The target is the probable Fe(2+)-trafficking protein from Granulicella.

Target sequence: MDHMVFCTKYKAEMKGLPEPPFDSEFGQKIYKNVSEKAWGEWVERQKMLLNEYRLQPWTREAQEFLVEQMNEFFFGEGGALPKEYVAPK

Starting nanobody, numbered sequentially along its chain: QVQLVESGGGLVQAGGSLRLSCAASGFTLEYYLMYWYRQAPGKEREWVAAITTDEGSTEYADSVKGRFTISRDNAKNTVYLQMNSLKPEDTAVYYCYVLSLGNYWGQGTQVTVSA

Computed backbone of the complex, before any changes:
């Protein structure tokens, strides 16, 4: 019943998502390679990014930015913060 | 196919309450960041509330804090907006929104608050 993946972020076999999160090749890549746990952490990161940059998530610019950040978070080196991000003082 | 359907809107007097529902199909809503937005005539769409995968992680616009509560029932794949102490300024079409799986909005449900 559970979908098991080798999670690229945690480098371990873990429970994945119940369905692909996007109807695209990128969505299939996440479905096959990203655990439920890593996805939940991304959702929190997504909330932070939208709030920090005051993005309207339905805009093309916001969605392109979020896809870039998602790719880095799951498949990049340690989920680096975006270039535009400035930590609060 | 991803679909969001809002319901529960209506006409209510100031000080009253309504509970809106957003039924999701085509995806498991508990895995996504879910929002309520509203749009009054002649105004831009305004954020109202958000709920994450962690039910304890909710956020609200300042104009509705303490009066509105967003919640989720995962078994019913449904998000709710409990609206209390309604004011005429809350009159709007209310939409639920999910960013994931593309740019998906419901058709909206009208809330009208009379003085």
């Amino acid at each position: 019943m559970d979908h098991m993946v080798f999670c690229t972020k945690y480098k371990a076999e873990m429970k994945g998502l119940p369905e692909p999160p996007f109807d695209s090749e990128f969505g299939q890549k996440i479905y096959k390679n990203v655990s439920e746990k890593a996805w939940g952490e991304w959702v929190e990161r997504q909330k932070m990014l939208l709030n920090e940059y005051r993005l309207q998530p339905w805009t093309r610019e916001a969605q392109e930015f979020l896809v870039e950040q998602m790719n880095e978070f799951f498949f990049g080196e340690g989920g680096a913060l975006p270039k535009e991000y400035v930590a609060p003082k | 196919q991803v679909q969001l359907v809002e319901s529960g809107g209506g006409l209510v007097q100031a000080g009253g309450s309504l509970r809106l529902s957003c039924a999701a199909s085509g995806f498991t809503l508990e895995y996504y960041l879910m929002y309520w937005y509203r749009q009054a005539p002649g105004k831009e769409r305004e954020w109202v509330a958000a709920i994450t995968t962690d039910e304890g992680s909710t956020e609200y616009a300042d104009s509705v804090k303490g009066r509105f509560t967003i919640s989720r029932d995962n078994a019913k794949n449904t998000v709710y907006l409990q609206m209390n102490s309604l004011k005429p300024e809350d009159t709007a079409v209310y939409y639920c929104y999910v960013l994931s799986l593309g740019n998906y909005w419901g058709q909206g449900t009208q809330v009208t608050v009379s003085a």

All structures and effects of sequence changes described here are computed predictions, not measurements.

The first design makes three swaps in the binder's CDR1: Phe27 to Lys, Glu30 to Lys and Leu33 to Ile. Phe27 grazes target Glu19, Glu30 has no lasting contact, and Leu33 rests against target Lys47. The combination is predicted to be neutral, so the starting nanobody remains the parent sequence. Lys27 hydrogen-bonds to the backbone of target Pro21, Ile33 reaches target Val43 as well as Lys47, and Lys30 stays free. These added contacts bring no evident net gain.

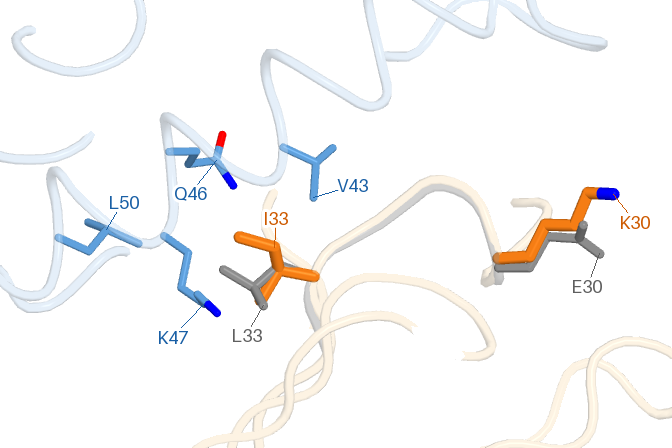
Leu33 to Ile and Glu30 to Lys, with old side chains in gray, new ones in orange, and target Val43, Gln46, Lys47 and Leu50 in blue. Only one of the repeated predictions is pictured each time, with dashes for its possible hydrogen bonds; the text goes by what most predictions agree on, which may be fewer bonds.

The next design combines Phe27 to Lys, Thr52 to Asn and Leu99 to Gly. Phe27 brushes target Glu19; Thr52, in CDR2, hydrogen-bonds to target Glu44 and lies against it and Lys47; Leu99, in CDR3, contacts target Gln46, Pro57 and Gln63. The modelled interaction gets stronger, and this becomes the parent sequence. Lys27 again bonds to the target's Pro21 backbone, Asn52 keeps the bond to Glu44, and the Gly99 backbone bonds to Gln46. Binder Leu101 also gains contact with target Gln63 and Leu66. Removing the side chain at 99 may let CDR3 settle closer, although no single swap can be credited.

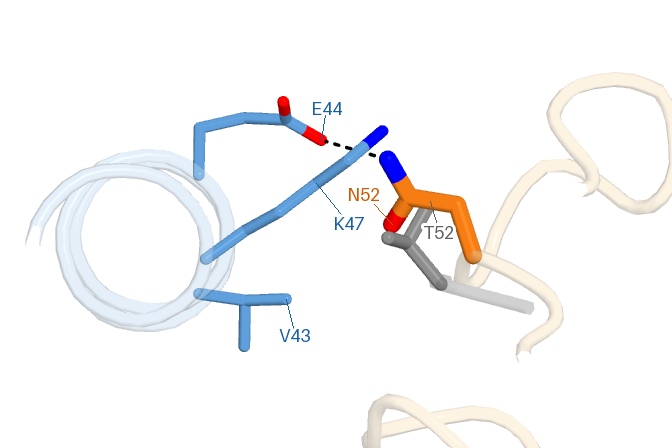
Thr52 to Asn beside target Val43, Glu44 and Lys47.

Tyr32 to Phe is then paired with Gly102 to Asn. The Tyr32 ring lies against target Pro21 and Trp39, while the Gly102 backbone hydrogen-bonds to target Gln63. The pair is predicted to weaken binding greatly, and the binder can no longer be placed reliably. The lost hydroxyl may matter, or position 102 may lack room for a side chain, but this design cannot separate the two.

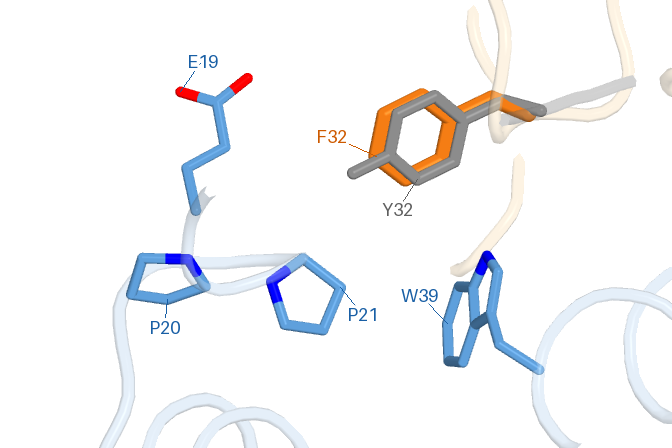
Tyr32 to Phe with target Glu19, Pro20, Pro21 and Trp39.

Tyr35 to Asn changes a CDR1 residue that only skims target Leu50. The swap is expected to reduce affinity. Asn35 makes no stable contact, binder Leu33 loses target Val43, and binder Tyr104 loses target Phe22, although binder Asn103 gains a hydrogen bond to target Gln63. The aromatic ring may help hold the neighboring loops in position despite touching little itself.

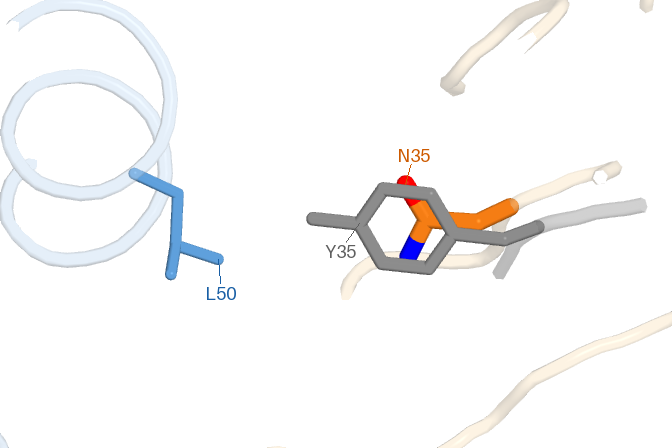
Tyr35 to Asn near target Leu50.

Another design joins Leu33 to Ile with Asn103 to Ser. Leu33 sits against target Val43 and Lys47, and Asn103 both leans on target Trp58 and hydrogen-bonds to its backbone. The modelled interaction gets weaker. Ile33 keeps the same partners, whereas Ser103 lets go of Trp58 and merely grazes target Gln63. Suspicion therefore falls on position 103, though the swaps are not separated here.

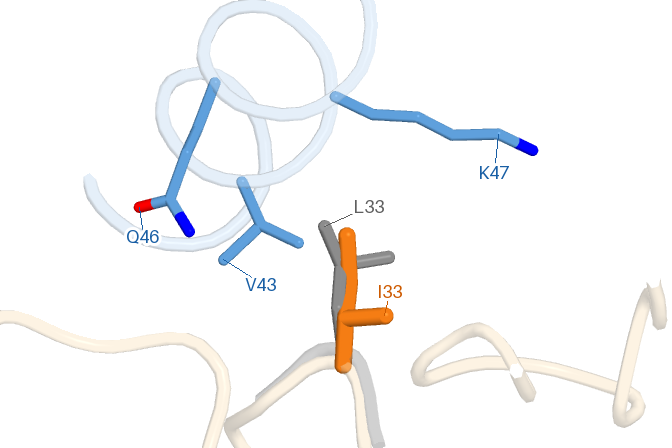
Leu33 to Ile with target Val43, Gln46 and Lys47.

Lys27 to His, Tyr32 to Phe and Leu101 to Phe come next. In the parent sequence, Lys27 bonds to the backbone of target Pro21, Tyr32 contacts target Pro21 and Trp39, and Leu101 nestles among target Phe22, Gln63, Leu66, Val67 and Met70. Together the swaps are predicted to be strongly deleterious, and no trustworthy binding arrangement emerges. A rigid phenyl ring might fit poorly where leucine sits, but either CDR1 swap could also contribute.

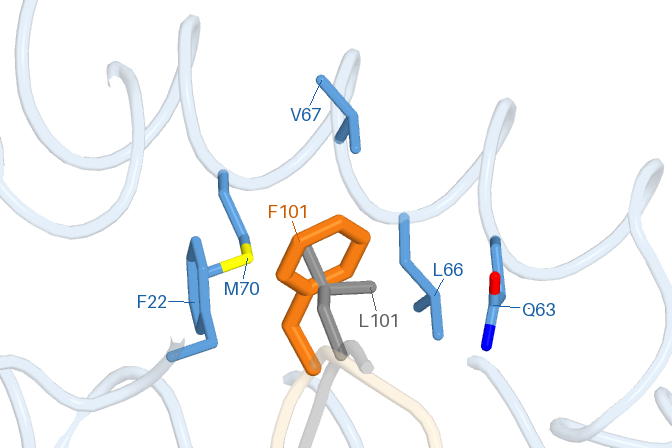
Leu101 to Phe among target Phe22, Gln63, Leu66, Val67 and Met70.

Asn103 to Ser is now made alone, replacing the residue that touches target Trp58 and bonds to its backbone. This swap is predicted to weaken binding. Ser103 hydrogen-bonds to target Gln63 instead. Serine is probably too short to engage Trp58 as asparagine does, and its new bond appears to be an inadequate substitute. This swap could thus account for the earlier decline when it accompanied Ile33.

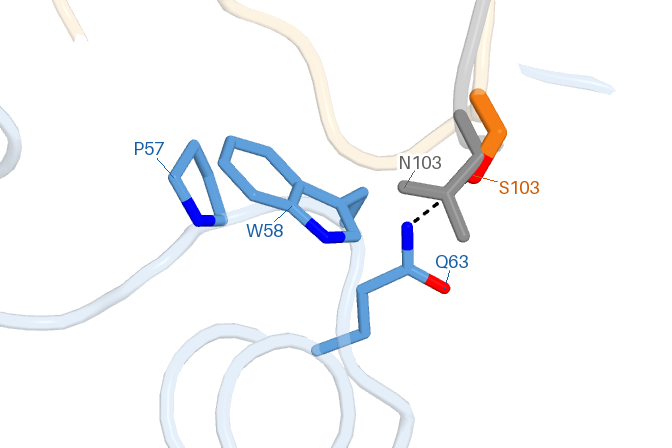
Asn103 to Ser beside target Pro57, Trp58 and Gln63.

Leu101 to Arg alters the CDR3 side chain surrounded by target Phe22, Gln63, Leu66, Val67 and Met70. Affinity is expected to fall sharply. The prediction offers no dependable placement, so new contacts cannot be assigned. Because this pocket is mostly nonpolar, the likely difficulty is burying a long, charged side chain that is better solvated in water.

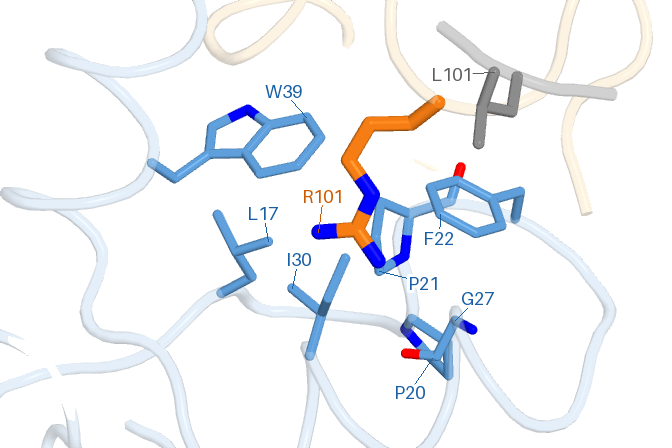
Leu101 to Arg, laid onto the parent sequence's pose, with target residues including Leu17, Pro21, Phe22, Ile30 and Trp39.

The following design carries Thr28 to Ile and Glu59 to Gln. Thr28 hydrogen-bonds to target Glu19 through both backbone and side chain, while Glu59 has only glancing contact with target Lys47 and Asn51. The modelled interaction becomes much weaker, leaving the binder's position uncertain. Isoleucine lacks the hydroxyl that threonine offers Glu19, a plausible cause, though losing a negative charge near Lys47 may also count.

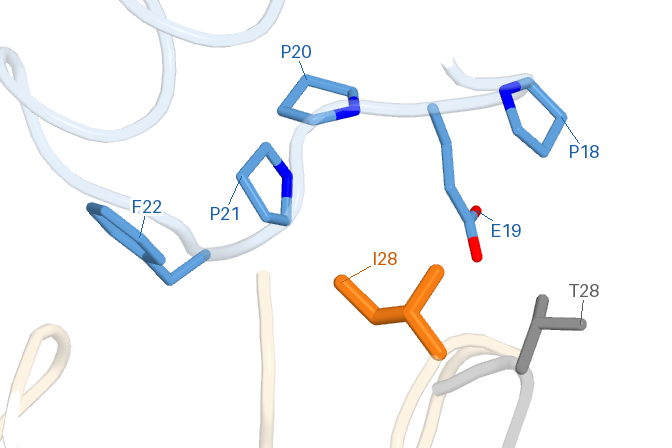
Thr28 to Ile along the target segment from Pro18 to Phe22.

Leu33 to Ile is next made by itself, at the position resting on target Val43 and Lys47. It is predicted to be beneficial and joins the parent sequence. Ile33 touches the same residues, and binder framework residue Tyr37 gains a hydrogen bond to target Gln56. The β-branched side chain may seat the binder a little differently. The earlier designs containing this swap show no gain, so accompanying changes can apparently mask its benefit.

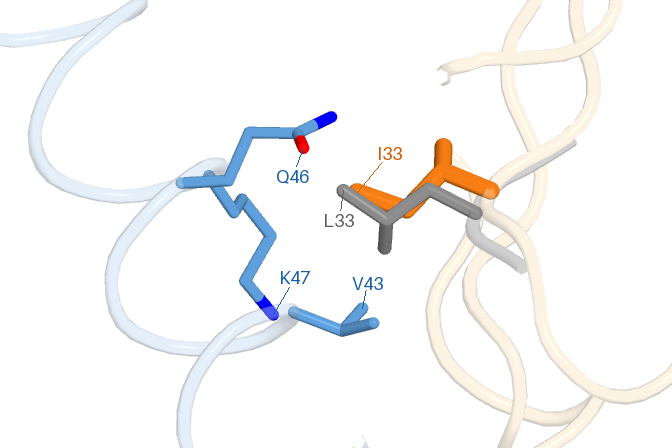
Leu33 to Ile facing target Val43, Gln46 and Lys47.

The updated parent sequence receives Tyr32 to Trp, Ile33 to Leu and Asn52 to Asp. Tyr32 contacts target Pro21 and Trp39, Ile33 contacts target Val43 and Lys47, and Asn52 bonds to target Glu44. A large loss of affinity is predicted. Trp32 adds target Phe22 and Leu33 keeps the same partners, while Asp52 forms a salt bridge with Lys47 but sits close to the negative Glu44. Hydrogen bonds from binder Tyr37 to target Gln56 and from binder Tyr97 to the target's Pro57 backbone disappear. Charge repulsion, the bulkier ring and the return to leucine may all contribute.

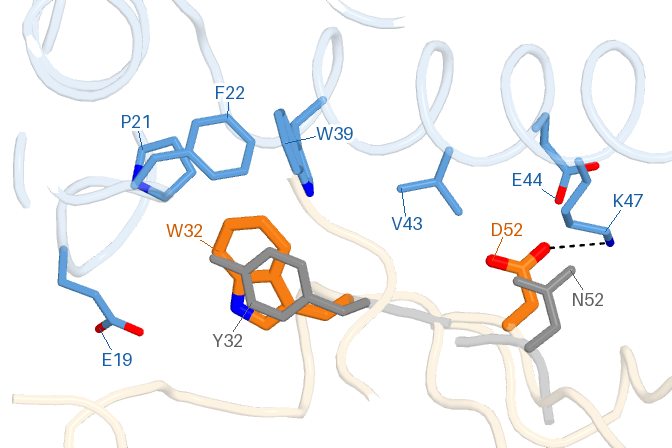
Tyr32 to Trp and Asn52 to Asp with target residues including Pro21, Phe22, Trp39, Glu44 and Lys47.

Glu30 to Lys and Ser57 to Thr change two binder residues that have no persistent contact with the target. The pair is expected to enhance affinity, and both swaps enter the parent sequence. Lys30 still has no steady partner, and Thr57 only brushes target Lys47, so the contacts do not explain the gain.

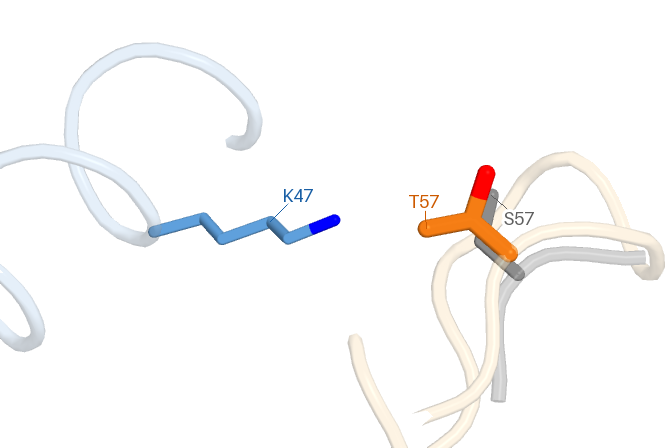
Ser57 to Thr near target Lys47.

Gly26 to Tyr is then combined with Asn103 to Tyr. Gly26 lightly touches target Glu19, while Asn103 holds target Trp58 and, in this parent sequence, also bonds to target Gln63. The design is predicted to weaken binding substantially. Tyr26 remains peripheral, but Tyr103 lies against target Gln63 and Pro88, without the asparagine's hydrogen bonds. Binder Tyr97 also loses Trp58, and binder Tyr37 loses its bond to target Gln56. The large ring at 103 probably disturbs this patch, although a contribution from Tyr26 cannot be excluded.

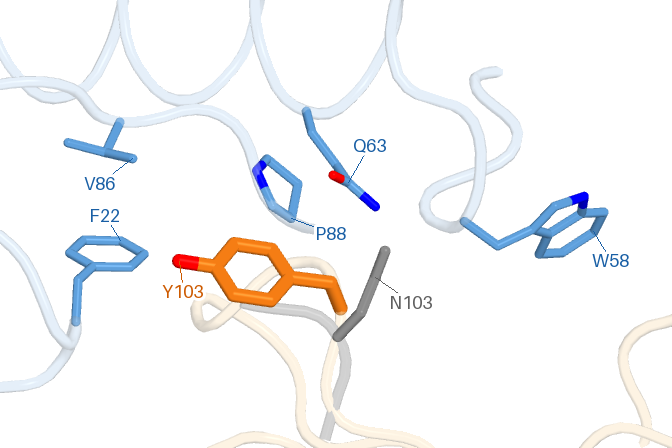
Asn103 to Tyr with target Phe22, Trp58, Gln63, Val86 and Pro88.

Asn52 to Glu replaces the amide that hydrogen-bonds to target Glu44. The effect is predicted to be deleterious. Glu52 lies along target Lys47 and forms a salt bridge with it, but also brings its negative charge near Glu44, as Asp52 does. With either acid, repulsion and the lost hydrogen bond seem to outweigh the attraction to the lysine.

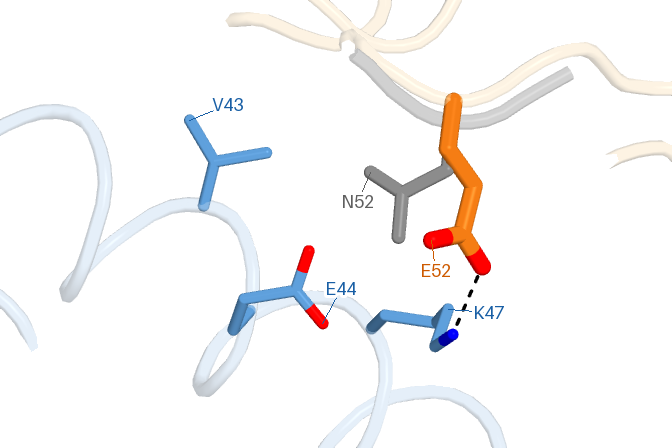
Asn52 to Glu beside target Val43, Glu44 and Lys47.

A further design makes Asn52 to Leu, Tyr97 to Phe and Leu101 to Phe. Asn52 bonds to target Glu44, Tyr97 rests on target Pro57 and Trp58 while bonding to Gln63, and Leu101 occupies the nonpolar pocket. The modelled interaction gets far weaker, with no reliable arrangement of the complex. The swaps at 52 and 97 remove hydrogen-bonding groups, and Phe101 may crowd the pocket, but their separate costs are unknown.

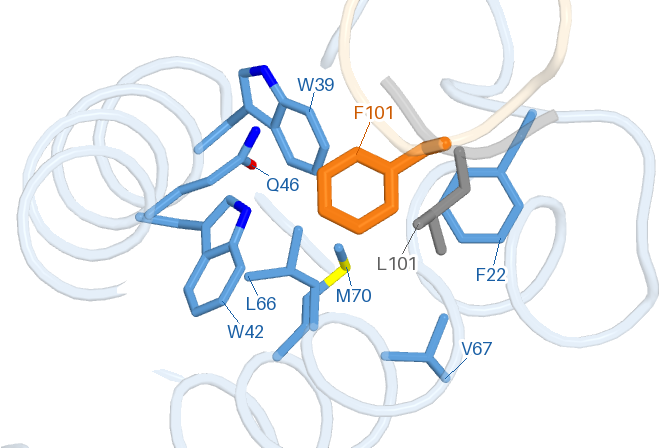
Leu101 to Phe with target Phe22, Trp39, Trp42, Gln46, Leu66, Val67 and Met70.

Tyr97 to Phe, Ser100 to Asp and Leu101 to Tyr all fall within CDR3. Tyr97 engages target Pro57, Trp58 and Gln63, Ser100 skims target Pro21 and Gln63, and Leu101 fills its pocket. This design is expected to reduce affinity greatly. Phe97 keeps its packing but loses the Gln63 bond, Asp100 grazes target Phe22, and Tyr101 retains only target Gln63 and Val67. Binder Gly102 and Asn103 lose their bonds to Gln63 and the Trp58 backbone, respectively. The loop appears to be displaced, perhaps because tyrosine fits the pocket poorly, though the other swaps may share responsibility.

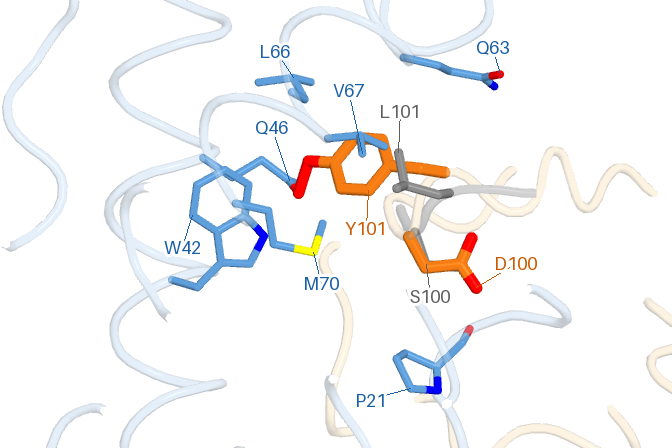
Leu101 to Tyr and Ser100 to Asp with target residues including Pro21, Gln63, Leu66, Val67 and Met70.

The best design overall carries Phe27 to Lys, Glu30 to Lys, Leu33 to Ile, Thr52 to Asn, Ser57 to Thr and Leu99 to Gly. It is predicted to bind far more strongly than the starting nanobody, and its interface is modelled with confidence.

Final sequence: QVQLVESGGGLVQAGGSLRLSCAASGKTLKYYIMYWYRQAPGKEREWVAAINTDEGTTEYADSVKGRFTISRDNAKNTVYLQMNSLKPEDTAVYYCYVGSLGNYWGQGTQVTVSA

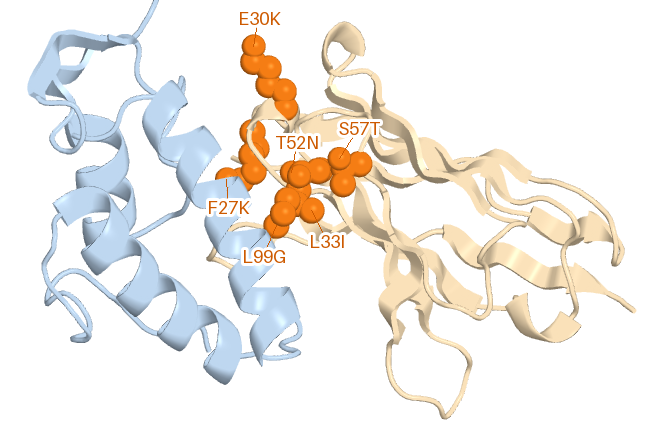
The final complex, with the target in pale blue, the binder in pale orange, and side chains that differ from the start as orange spheres.

Against this target, the predictions favor a CDR3 with an aliphatic Leu101 in the pocket lined by target Phe22, Leu66, Val67 and Met70, and glycines at 99 and 102 whose backbones bond to target Gln46 and Gln63. Around target Trp58, they favor the amide of binder Asn103 alongside the aromatic Tyr37, Tyr97 and Trp105, while binder Tyr104 engages target Phe22 and Asp23. In CDR1, Lys27 and Thr28 supply hydrogen bonds to target Pro21 and Glu19, Tyr31 and Tyr32 cover target Trp39, and isoleucine is preferred to leucine at 33, against target Val43 and Lys47. Binder position 52 appears best served by a neutral hydrogen-bonding partner for target Glu44.

The predictions disfavor arginine at 101, an acid at 52, serine at 103 and asparagine in place of Tyr35. Aromatic residues at 101 or 103 and replacements of Thr28, Tyr32, Tyr97 or Gly102 also warrant caution, although that evidence comes only from designs with several swaps.